Target, barstar (the inhibitor of the ribonuclease barnase) from Micrococcaceae: MRFVEARDVEAEIEAQCDEAQESGKLPLPVYPEPTKDDLMRAFARRLSFPSYFGRNLDAFADAMRDFTYAMTGPSTIILGEHEDMQGTDTMAAVEEILAETEDQASSVFPLEVVVVRAPRA

Starting design, a 71-residue minibinder: RRRARRRRRRLLQKVYSGANKLVRLFRPIIRRLSRENGASDEETDAAILALRLFFSALVAAARRIIMSAEE

Here is the predicted structure of the unmutated complex.
């Protein structure tokens, strides 16, 4: 799992999406969200989680595993960290789940995760 | 040009999302048929992988068409 620092997080997300697409991967941007609930909703929308998805971390881990079993091509998730979420226990847990998912994904349908965040002062 | 790249990206995302949803739809059907016919877990997993590879080929073909479009 890669971490990228950029002053303009959204512009860097677009650059990472362009890079993934040029490499033959499906870019899956998840833009910055200020709260856990909004972040879970953004993942659910981008990755098409089932309608019964509970917006909690246990449900997120299960949904990410299911996503890797349903994938039909190499994909790159580009997560933008909102400044209100930087350094929080929630963001750390989300990133841990994503790292585990990246490691567990099949080499036939590999998953890459890129996390974009602003530099800390 | 930036708008065209974003439109192509959105279209690709819809195609992949559709294929992934179809995999999710057929997976329990394959599992039920496998149980009813005494297939091993390995045979069941292979059938699901074959389904995913079939849709992967269709998605790859659609991607080639989408990415070759002129503005």
């Amino acid at each position: 799992m890669r971490f990228v620092e950029a002053r303009d997080v959204e512009a860097e997300i677009e650059a990472q999406c362009d890079e993934a697409q040029e490499s033959g991967k499906l870019p899956l941007p998840v833009y910055p969200e200020p709260t856990k609930d909004d972040l879970m909703r953004a993942f659910a929308r981008r990755l098409s989680f089932p309608s019964y998805f509970g917006r909690n971390l246990d449900a997120f881990a299960d949904a990410m595993r299911d996503f890797t079993y349903a994938m039909t091509g190499p994909s790159t998730i580009i997560l933008g960290e909102h400044e209100d979420m930087q350094g929080t226990d929630t963001m750390a847990a989300v990133e841990e789940i994503l790292a585990e998912t990246e490691d567990q994904a099949s080499s036939v349908f590999p998953l890459e995760v890129v996390v974009v965040r602003a530099p800390r002062a | 040009r930036r708008r065209a790249r974003r439109r192509r990206r959105r279209l690709l995302q819809k195609v992949y999302s559709g294929a992934n949803k179809l995999v999710r739809l057929f997976r329990p059907i394959i599992r039920r048929l496998s149980r009813e016919n005494g297939a091993s877990d390995e045979e069941t997993d292979a059938a699901i992988l074959a389904l995913r590879l079939f849709f992967s080929a269709l998605v790859a073909a659609a991607r080639r068409i989408i990415m070759s479009a002129e503005e």

The site on barstar combined acidic residues (E14, D18, D66), a nonpolar strand (L26 to P29), the region around R46 and S48, and loops carrying T72 and F109. Two binder helices lay across it. Helix 1 made contacts from positions 5 to 27, and helix 2 from positions 49 to 67.

All structures and outcomes were computed, and none was confirmed by experiment. Each mutant was compared with the template, the best design up to that point.

## Mutant 1

The substitutions were R to Q at positions 6 and 9, L to I at 49 and R to G at 63. Binder R6 and R9 had paired with target E14, R9 also with D18. L49 had grazed target F109, and R63 had hydrogen-bonded to target Q21's backbone. What this mutant did to predicted binding was reduce it. The glutamines offered hydrogen bonds in place of salt bridges, probably a poorer match for the acids, and I49 and G63 made no lasting contact.

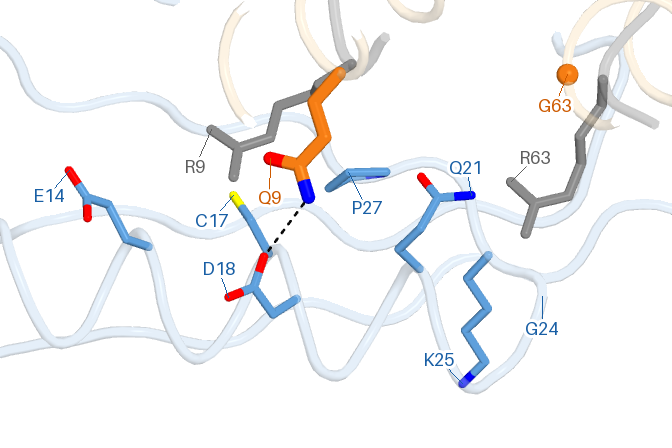
R to Q at 9 and R to G at 63 (old side chains gray, new orange), with target E14, D18 and Q21 in blue. Each close-up shows one of several predicted models, with close polar atoms joined by dashes; only those that persist from model to model count as bonds in the text.

## Mutant 2

R to K at positions 6 and 9 and R to L at 63 replaced the same arginines. With these, the binder likely ranked below the template. The lysines kept salt bridges, but K9 let go of target E14, C17 and P27, and L63 lost touch with the target. Conserving charge at 6 and 9 apparently could not make up for those losses.

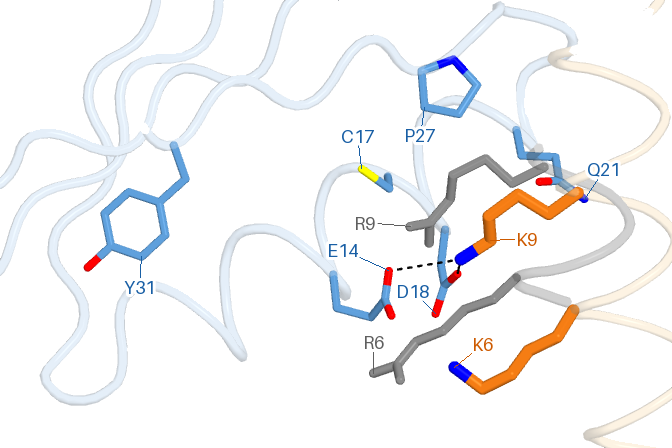
R to K at 9 and 6, with target E14 and D18.

## Mutant 3

This mutant combined N to T at position 20, L to N at 53, F to Q at 55 and S to E at 56. Binder N20 and S56 had hydrogen-bonded to target T72, F55 had brushed it, and L53 had rested on target F109. Binding-wise, the mutant was predicted to be severely impaired. No reliable pose emerged, leaving the cause unresolved.

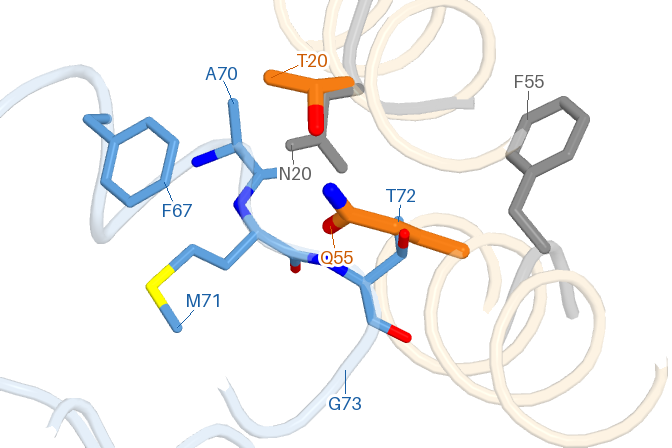
N to T at 20 and F to Q at 55, overlaid on the earlier pose, with target A70 and T72.

## Mutant 4

The substitutions were R to K at position 6, R to M at 9, R to I at 24 and L to I at 49. The arginines had paired with target E14, D18 and D66, and L49 had skimmed target F109. When it came to this set, predicted binding got much worse. K6 kept its salt bridge, but M9 and I24 merely leaned on target P27 and A70. Losing charge pairs at both acidic patches probably hurt.

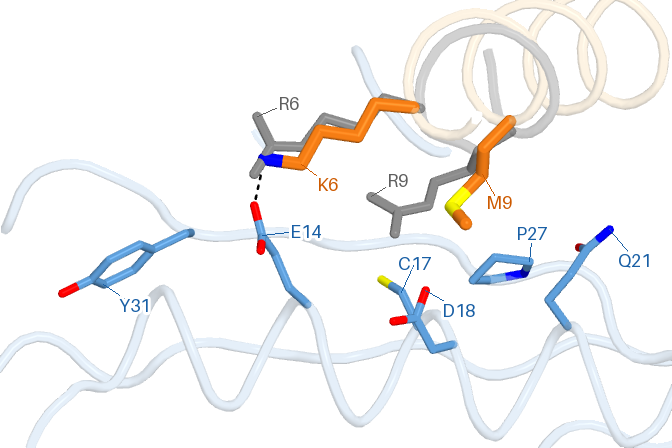
R to M at 9 and R to K at 6, with target E14, D18 and P27.

## Mutant 5

Next came Q to I at position 13, S to N at 17 and M to F at 67. Binder Q13 had hydrogen-bonded to target P27 and R46, and S17 to target S48, while M67 had touched target Q21. This mutant was flagged as probably far tighter in the prediction, and it became the template.

I13 packed against target L28 and R46. N17 kept the S48 bond and added one to target R46's backbone, and binder F67 stayed on target Q21. Binder L12 and Y16 also settled onto target L26 and L28. Better nonpolar cover of the strand and the added bond plausibly helped, though no substitution was tested alone.

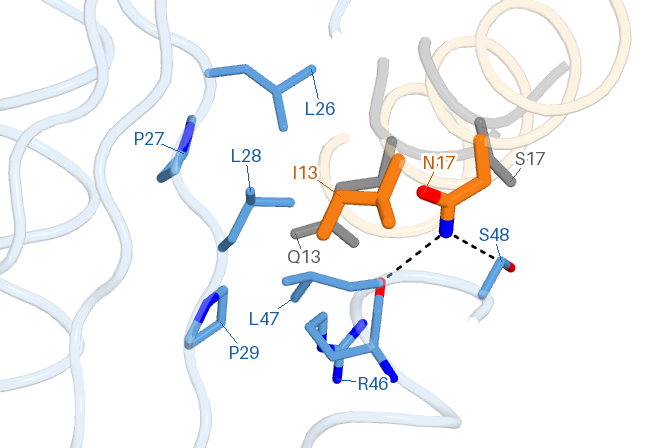
Q to I at 13 and S to N at 17, with target L28, R46 and S48.

## Mutant 6

This mutant carried L to P at position 12, R to Q at 24, R to K at 27 and V to A at 59. Binder L12 had touched target L26, both arginines had paired with target D66, and V59 had grazed target T72. Their predicted effect was to reduce binding sharply. There was no trustworthy pose, but proline may have disrupted helix 1.

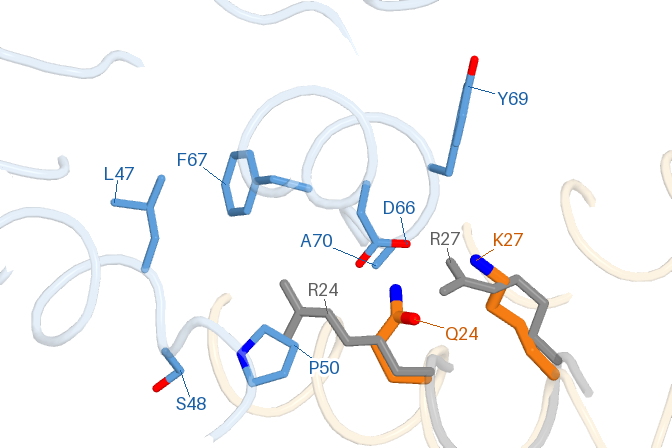
R to Q at 24 and R to K at 27, overlaid on the earlier pose, with target S48 and D66.

## Mutant 7

The substitutions were N to S at position 17, R to Y at 63 and F to M at 67. Binder N17 had held target R46 and S48, while R63 and F67 had met target Q21. With these, the binder likely ranked below the template. S17 lost the R46 backbone bond, Y63 kept target Q21 but lost G24, and M67 only brushed Q21. Binder I13 remained, so it apparently could not sustain the earlier gain against these losses.

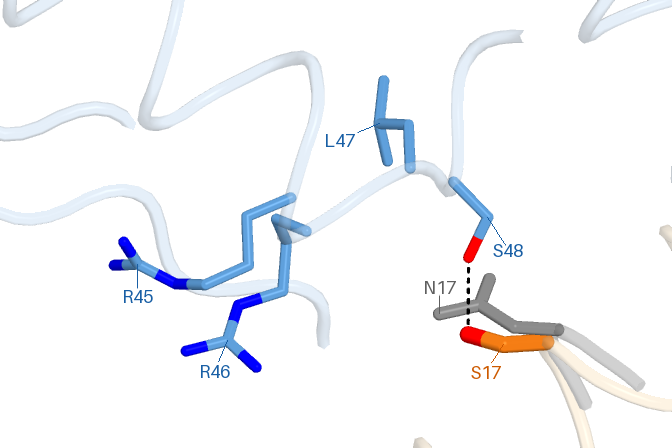
N to S at 17, with target R46 and S48.

## Mutant 8

This mutant combined R to L at position 24, R to K at 52 and F to M at 55. Binder R24 had paired with target D66, R52 had bonded to the target backbone at T68, Y69 and M71, and F55 had touched target T72. Binding-wise, it was predicted to be impaired. M55 stayed on T72, but K52 bonded only to Y69, and D66 lost its salt bridges. Lysine probably could not replace arginine's broad spread of hydrogen-bond donors.

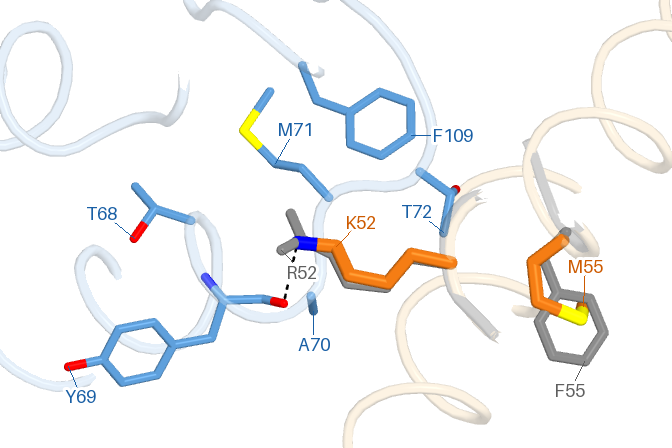
R to K at 52 and F to M at 55, with target Y69, T72 and F109.

## Mutant 9

The substitutions were R to H at position 6, R to V at 9, Y to G at 16 and R to N at 24. The arginines had met the target's acids, and Y16 had nestled among target L26, L28, F67 and T72. For this set, modelled binding got worse. The new residues only skimmed the surface, suggesting a loss of both charge pairing and aromatic packing.

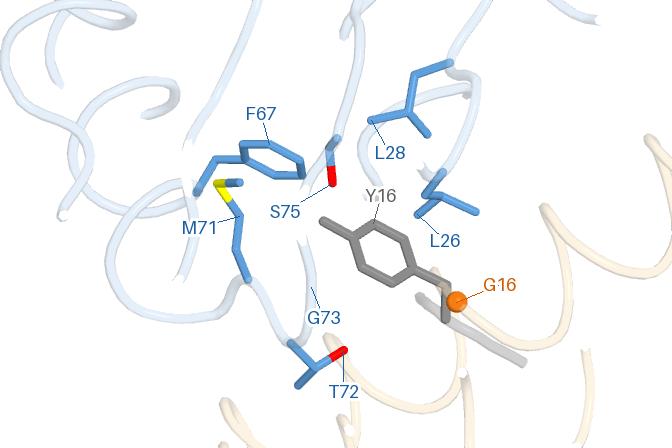
Y to G at 16, with target L26, L28, F67 and T72.

## Mutant 10

Next came R to Y at position 5, A to Q at 19, R to F at 52 and L to W at 53. The old residues had touched target D18, T72, the backbone around Y69, and F109, respectively. The prediction flagged this mutant as probably far looser. The binder changed pose, with F52 near target L26 and P74 and W53 on target G24, perhaps because phenylalanine could not supply R52's hydrogen bonds.

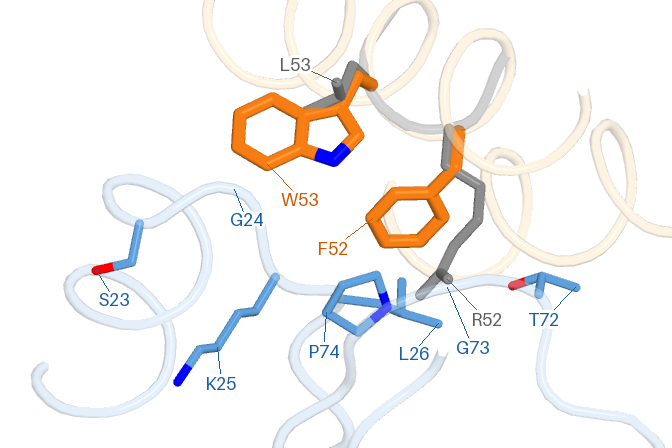
R to F at 52 and L to W at 53, the old binder overlaid on the new pose, with target G24, L26 and P74.

## Mutant 11

This mutant carried N to K at position 20, R to M at 24 and R to A at 63. The old residues had engaged target T72, D66 and Q21, respectively. What the mutant did to predicted binding was reduce it greatly. K20 turned to target S48's backbone, M24 kept only target A70, and A63 made no lasting contact. Losing several polar anchors together was the likely cause.

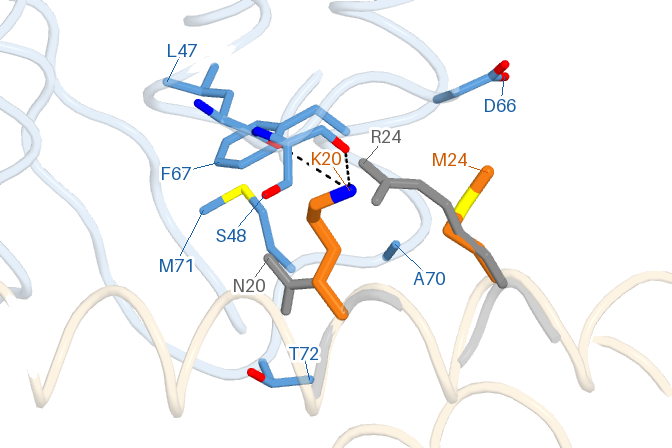
N to K at 20 and R to M at 24, with target S48, D66 and T72.

## Mutant 12

The substitutions were N to W at position 17, V to R at 23 and L to I at 53. Binder N17 had bonded to target R46 and S48, while V23 and L53 had rested on target A70 and F109. With these, the binder likely ranked far below the template. No dependable pose emerged, though the larger residues at 17 and 23 may have crowded the interface.

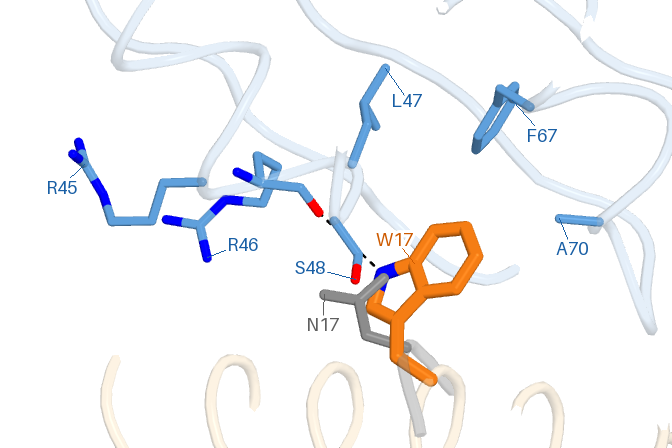
N to W at 17, with target R46 and S48.

## Mutant 13

This mutant combined I to K at position 13, V to K at 23, L to Y at 53 and R to K at 63. The old residues had lain against target L28, A70, F109 and G24, respectively. Binding-wise, it was computed to be badly impaired. The pose was uncertain, but burying lysines against nonpolar surface would probably have been costly.

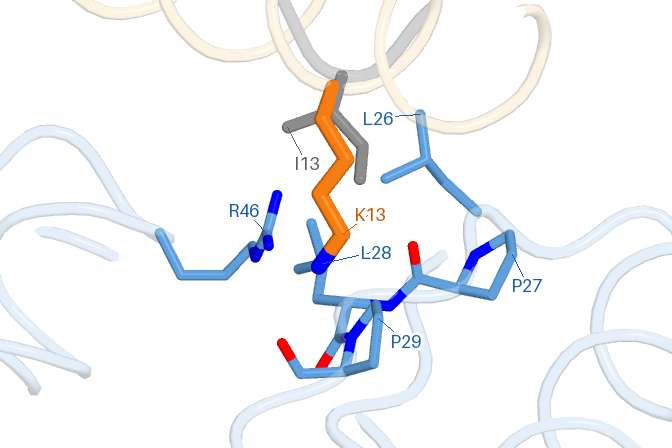
I to K at 13, overlaid on the earlier pose, with target L28 and R46.

## Mutant 14

The substitutions were I to V at position 13, N to H at 17 and L to F at 53. Binder I13 had touched target L28 and R46, N17 target R46 and S48, and L53 target F109. When it came to these, predicted binding got much worse. V13 left R46, H17 lost the S48 hydrogen bond, and F53 added target V108. These modest shifts did not explain so large a drop.

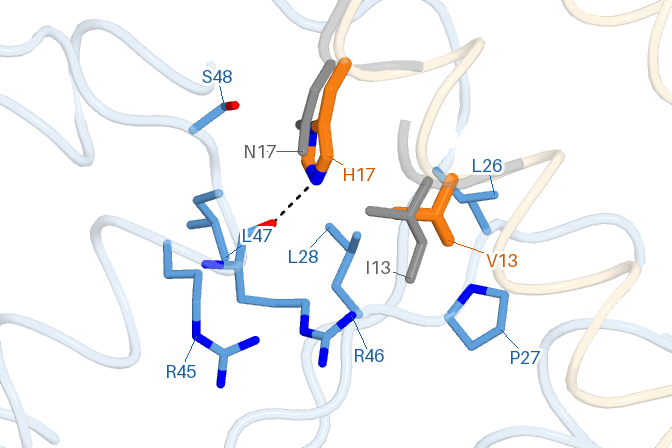
N to H at 17 and I to V at 13, with target L28, R46 and S48.

## Mutant 15

Next came R to K at position 5, R to Y at 9 and R to L at 27. Between them, these arginines had paired with target E14, D18 and D66. The mutant was flagged as probably looser in the prediction. K5 kept its salt bridge, Y9 hydrogen-bonded to D18, and L27 moved to target Y69. Binder R24 also released D66, again suggesting poorer charge pairing.

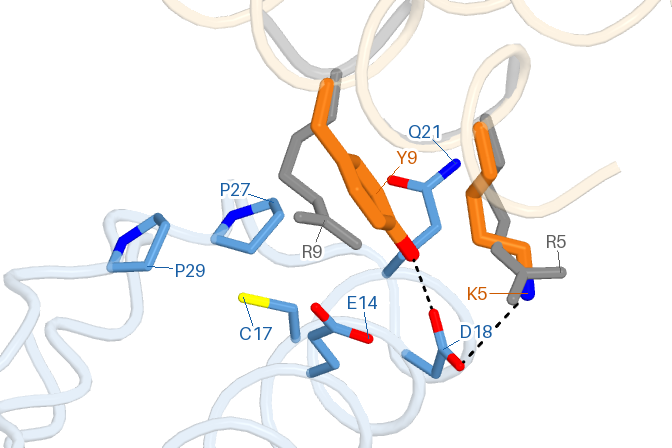
R to Y at 9 and R to K at 5, with target E14, D18 and P27.

## Mutant 16

This mutant carried Y to T at position 16, V to K at 23 and L to S at 53. Binder Y16 had covered target L26 and L28, V23 target A70, and L53 target F109. The computed effect was a steep reduction in binding. No credible pose was found, possibly because both helices had given up nonpolar packing.

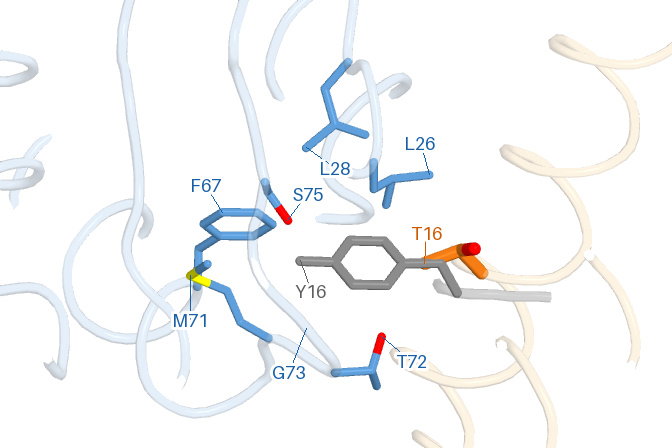
Y to T at 16, with target L26, L28 and S75.

## Mutant 17

The substitutions were N to Q at position 20, R to I at 24, L to H at 53 and F to R at 67. The old residues had engaged target T72, D66, F109 and Q21, respectively. With these, the binder likely ranked far below the template. Only H53 kept that partner. Q20 retained an amide yet lost the T72 hydrogen bonds, suggesting that side-chain length mattered there.

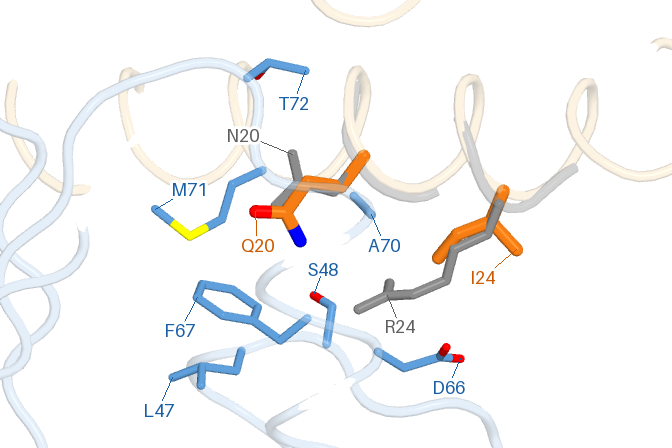
N to Q at 20 and R to I at 24, with target D66, A70 and T72.

## Mutant 18

This mutant combined R to W at positions 5 and 9, L to S at 53 and S to L at 56. The arginines had paired with target D18, L53 had touched target F109, and S56 had bonded to target T72's backbone. Binding-wise, it was predicted to be impaired. Both tryptophans moved onto target P27, S53 barely reached F109, and L56 lay against T72 and F109. The new packing apparently did not repay the lost polar contacts.

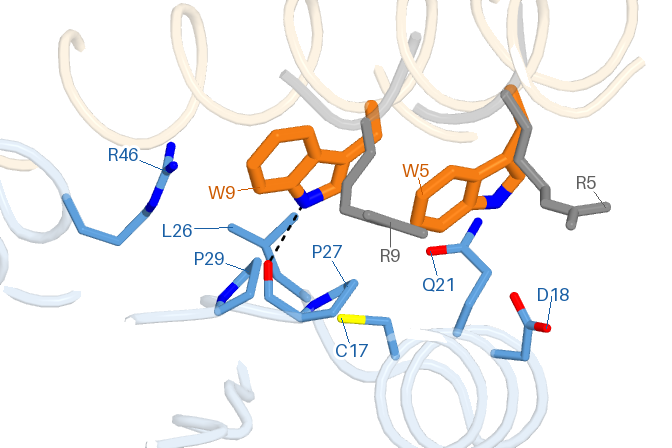
R to W at 9 and 5, with target D18, P27 and R46.

## Mutant 19

The substitutions were R to E at position 10, D to E at 41, F to L at 55 and S to Y at 56. Binder R10 and D41 had made no lasting contact, F55 had touched target T72, and S56 had met target T72 and F109. When it came to this set, predicted binding got better, and the mutant became the template.

E10 formed a salt bridge with target R46. Y56 gave up serine's backbone bond but spread over target T72, G73, P74 and F109. L55 stayed on T72, and E41 remained off the interface. The new charge pair and broader packing were plausible contributors, though neither was isolated.

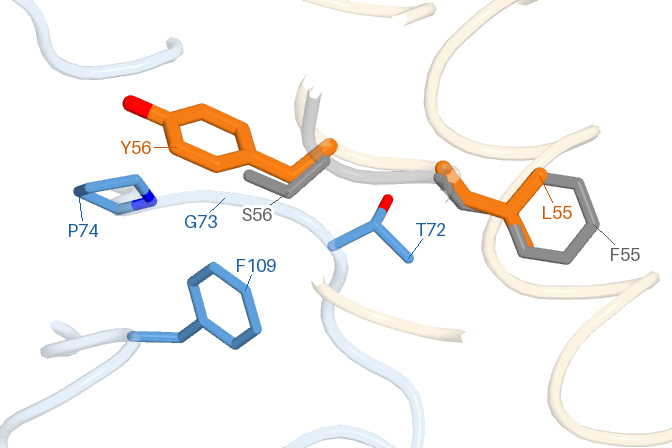
S to Y at 56 and F to L at 55, with target T72, G73, P74 and F109.

## The resulting design

Mutant 19, which also carried the substitutions of mutant 5, was the best design and was predicted to bind far better than the start.

Its sequence: RRRARRRRRELLIKVYNGANKLVRLFRPIIRRLSRENGASEEETDAAILALRLFLYALVAAARRIIFSAEE

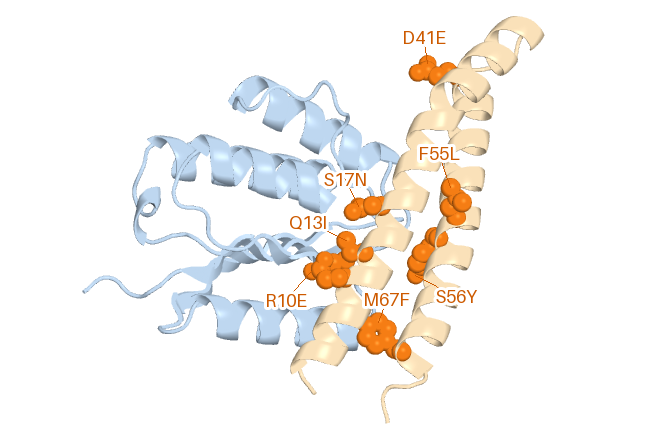
The final complex, with the target pale blue, the binder pale orange and side chains differing from the start as orange spheres.

Because substitutions came in groups, preferences at single positions remained inferences. On binder helix 1, the predictions favored arginines at 5, 6 and 9 facing target E14 and D18, arginines at 24 and 27 facing target D66, and an acid at 10 facing target R46. Between these they favored L12, I13 and aromatic Y16 over the target's nonpolar strand, asparagines at 17 and 20 to bond with its backbone, and small nonpolar residues at 19 and 23.

On helix 2, they favored arginines at 52 and 63 for backbone hydrogen bonds, leucine at 53 and tyrosine at 56 against target F109, and phenylalanine at 67 against target Q21. They disfavored sets that removed the contacting arginines, lengthened N20, shrank Y16, put charge at 13 or 23, or placed proline in helix 1.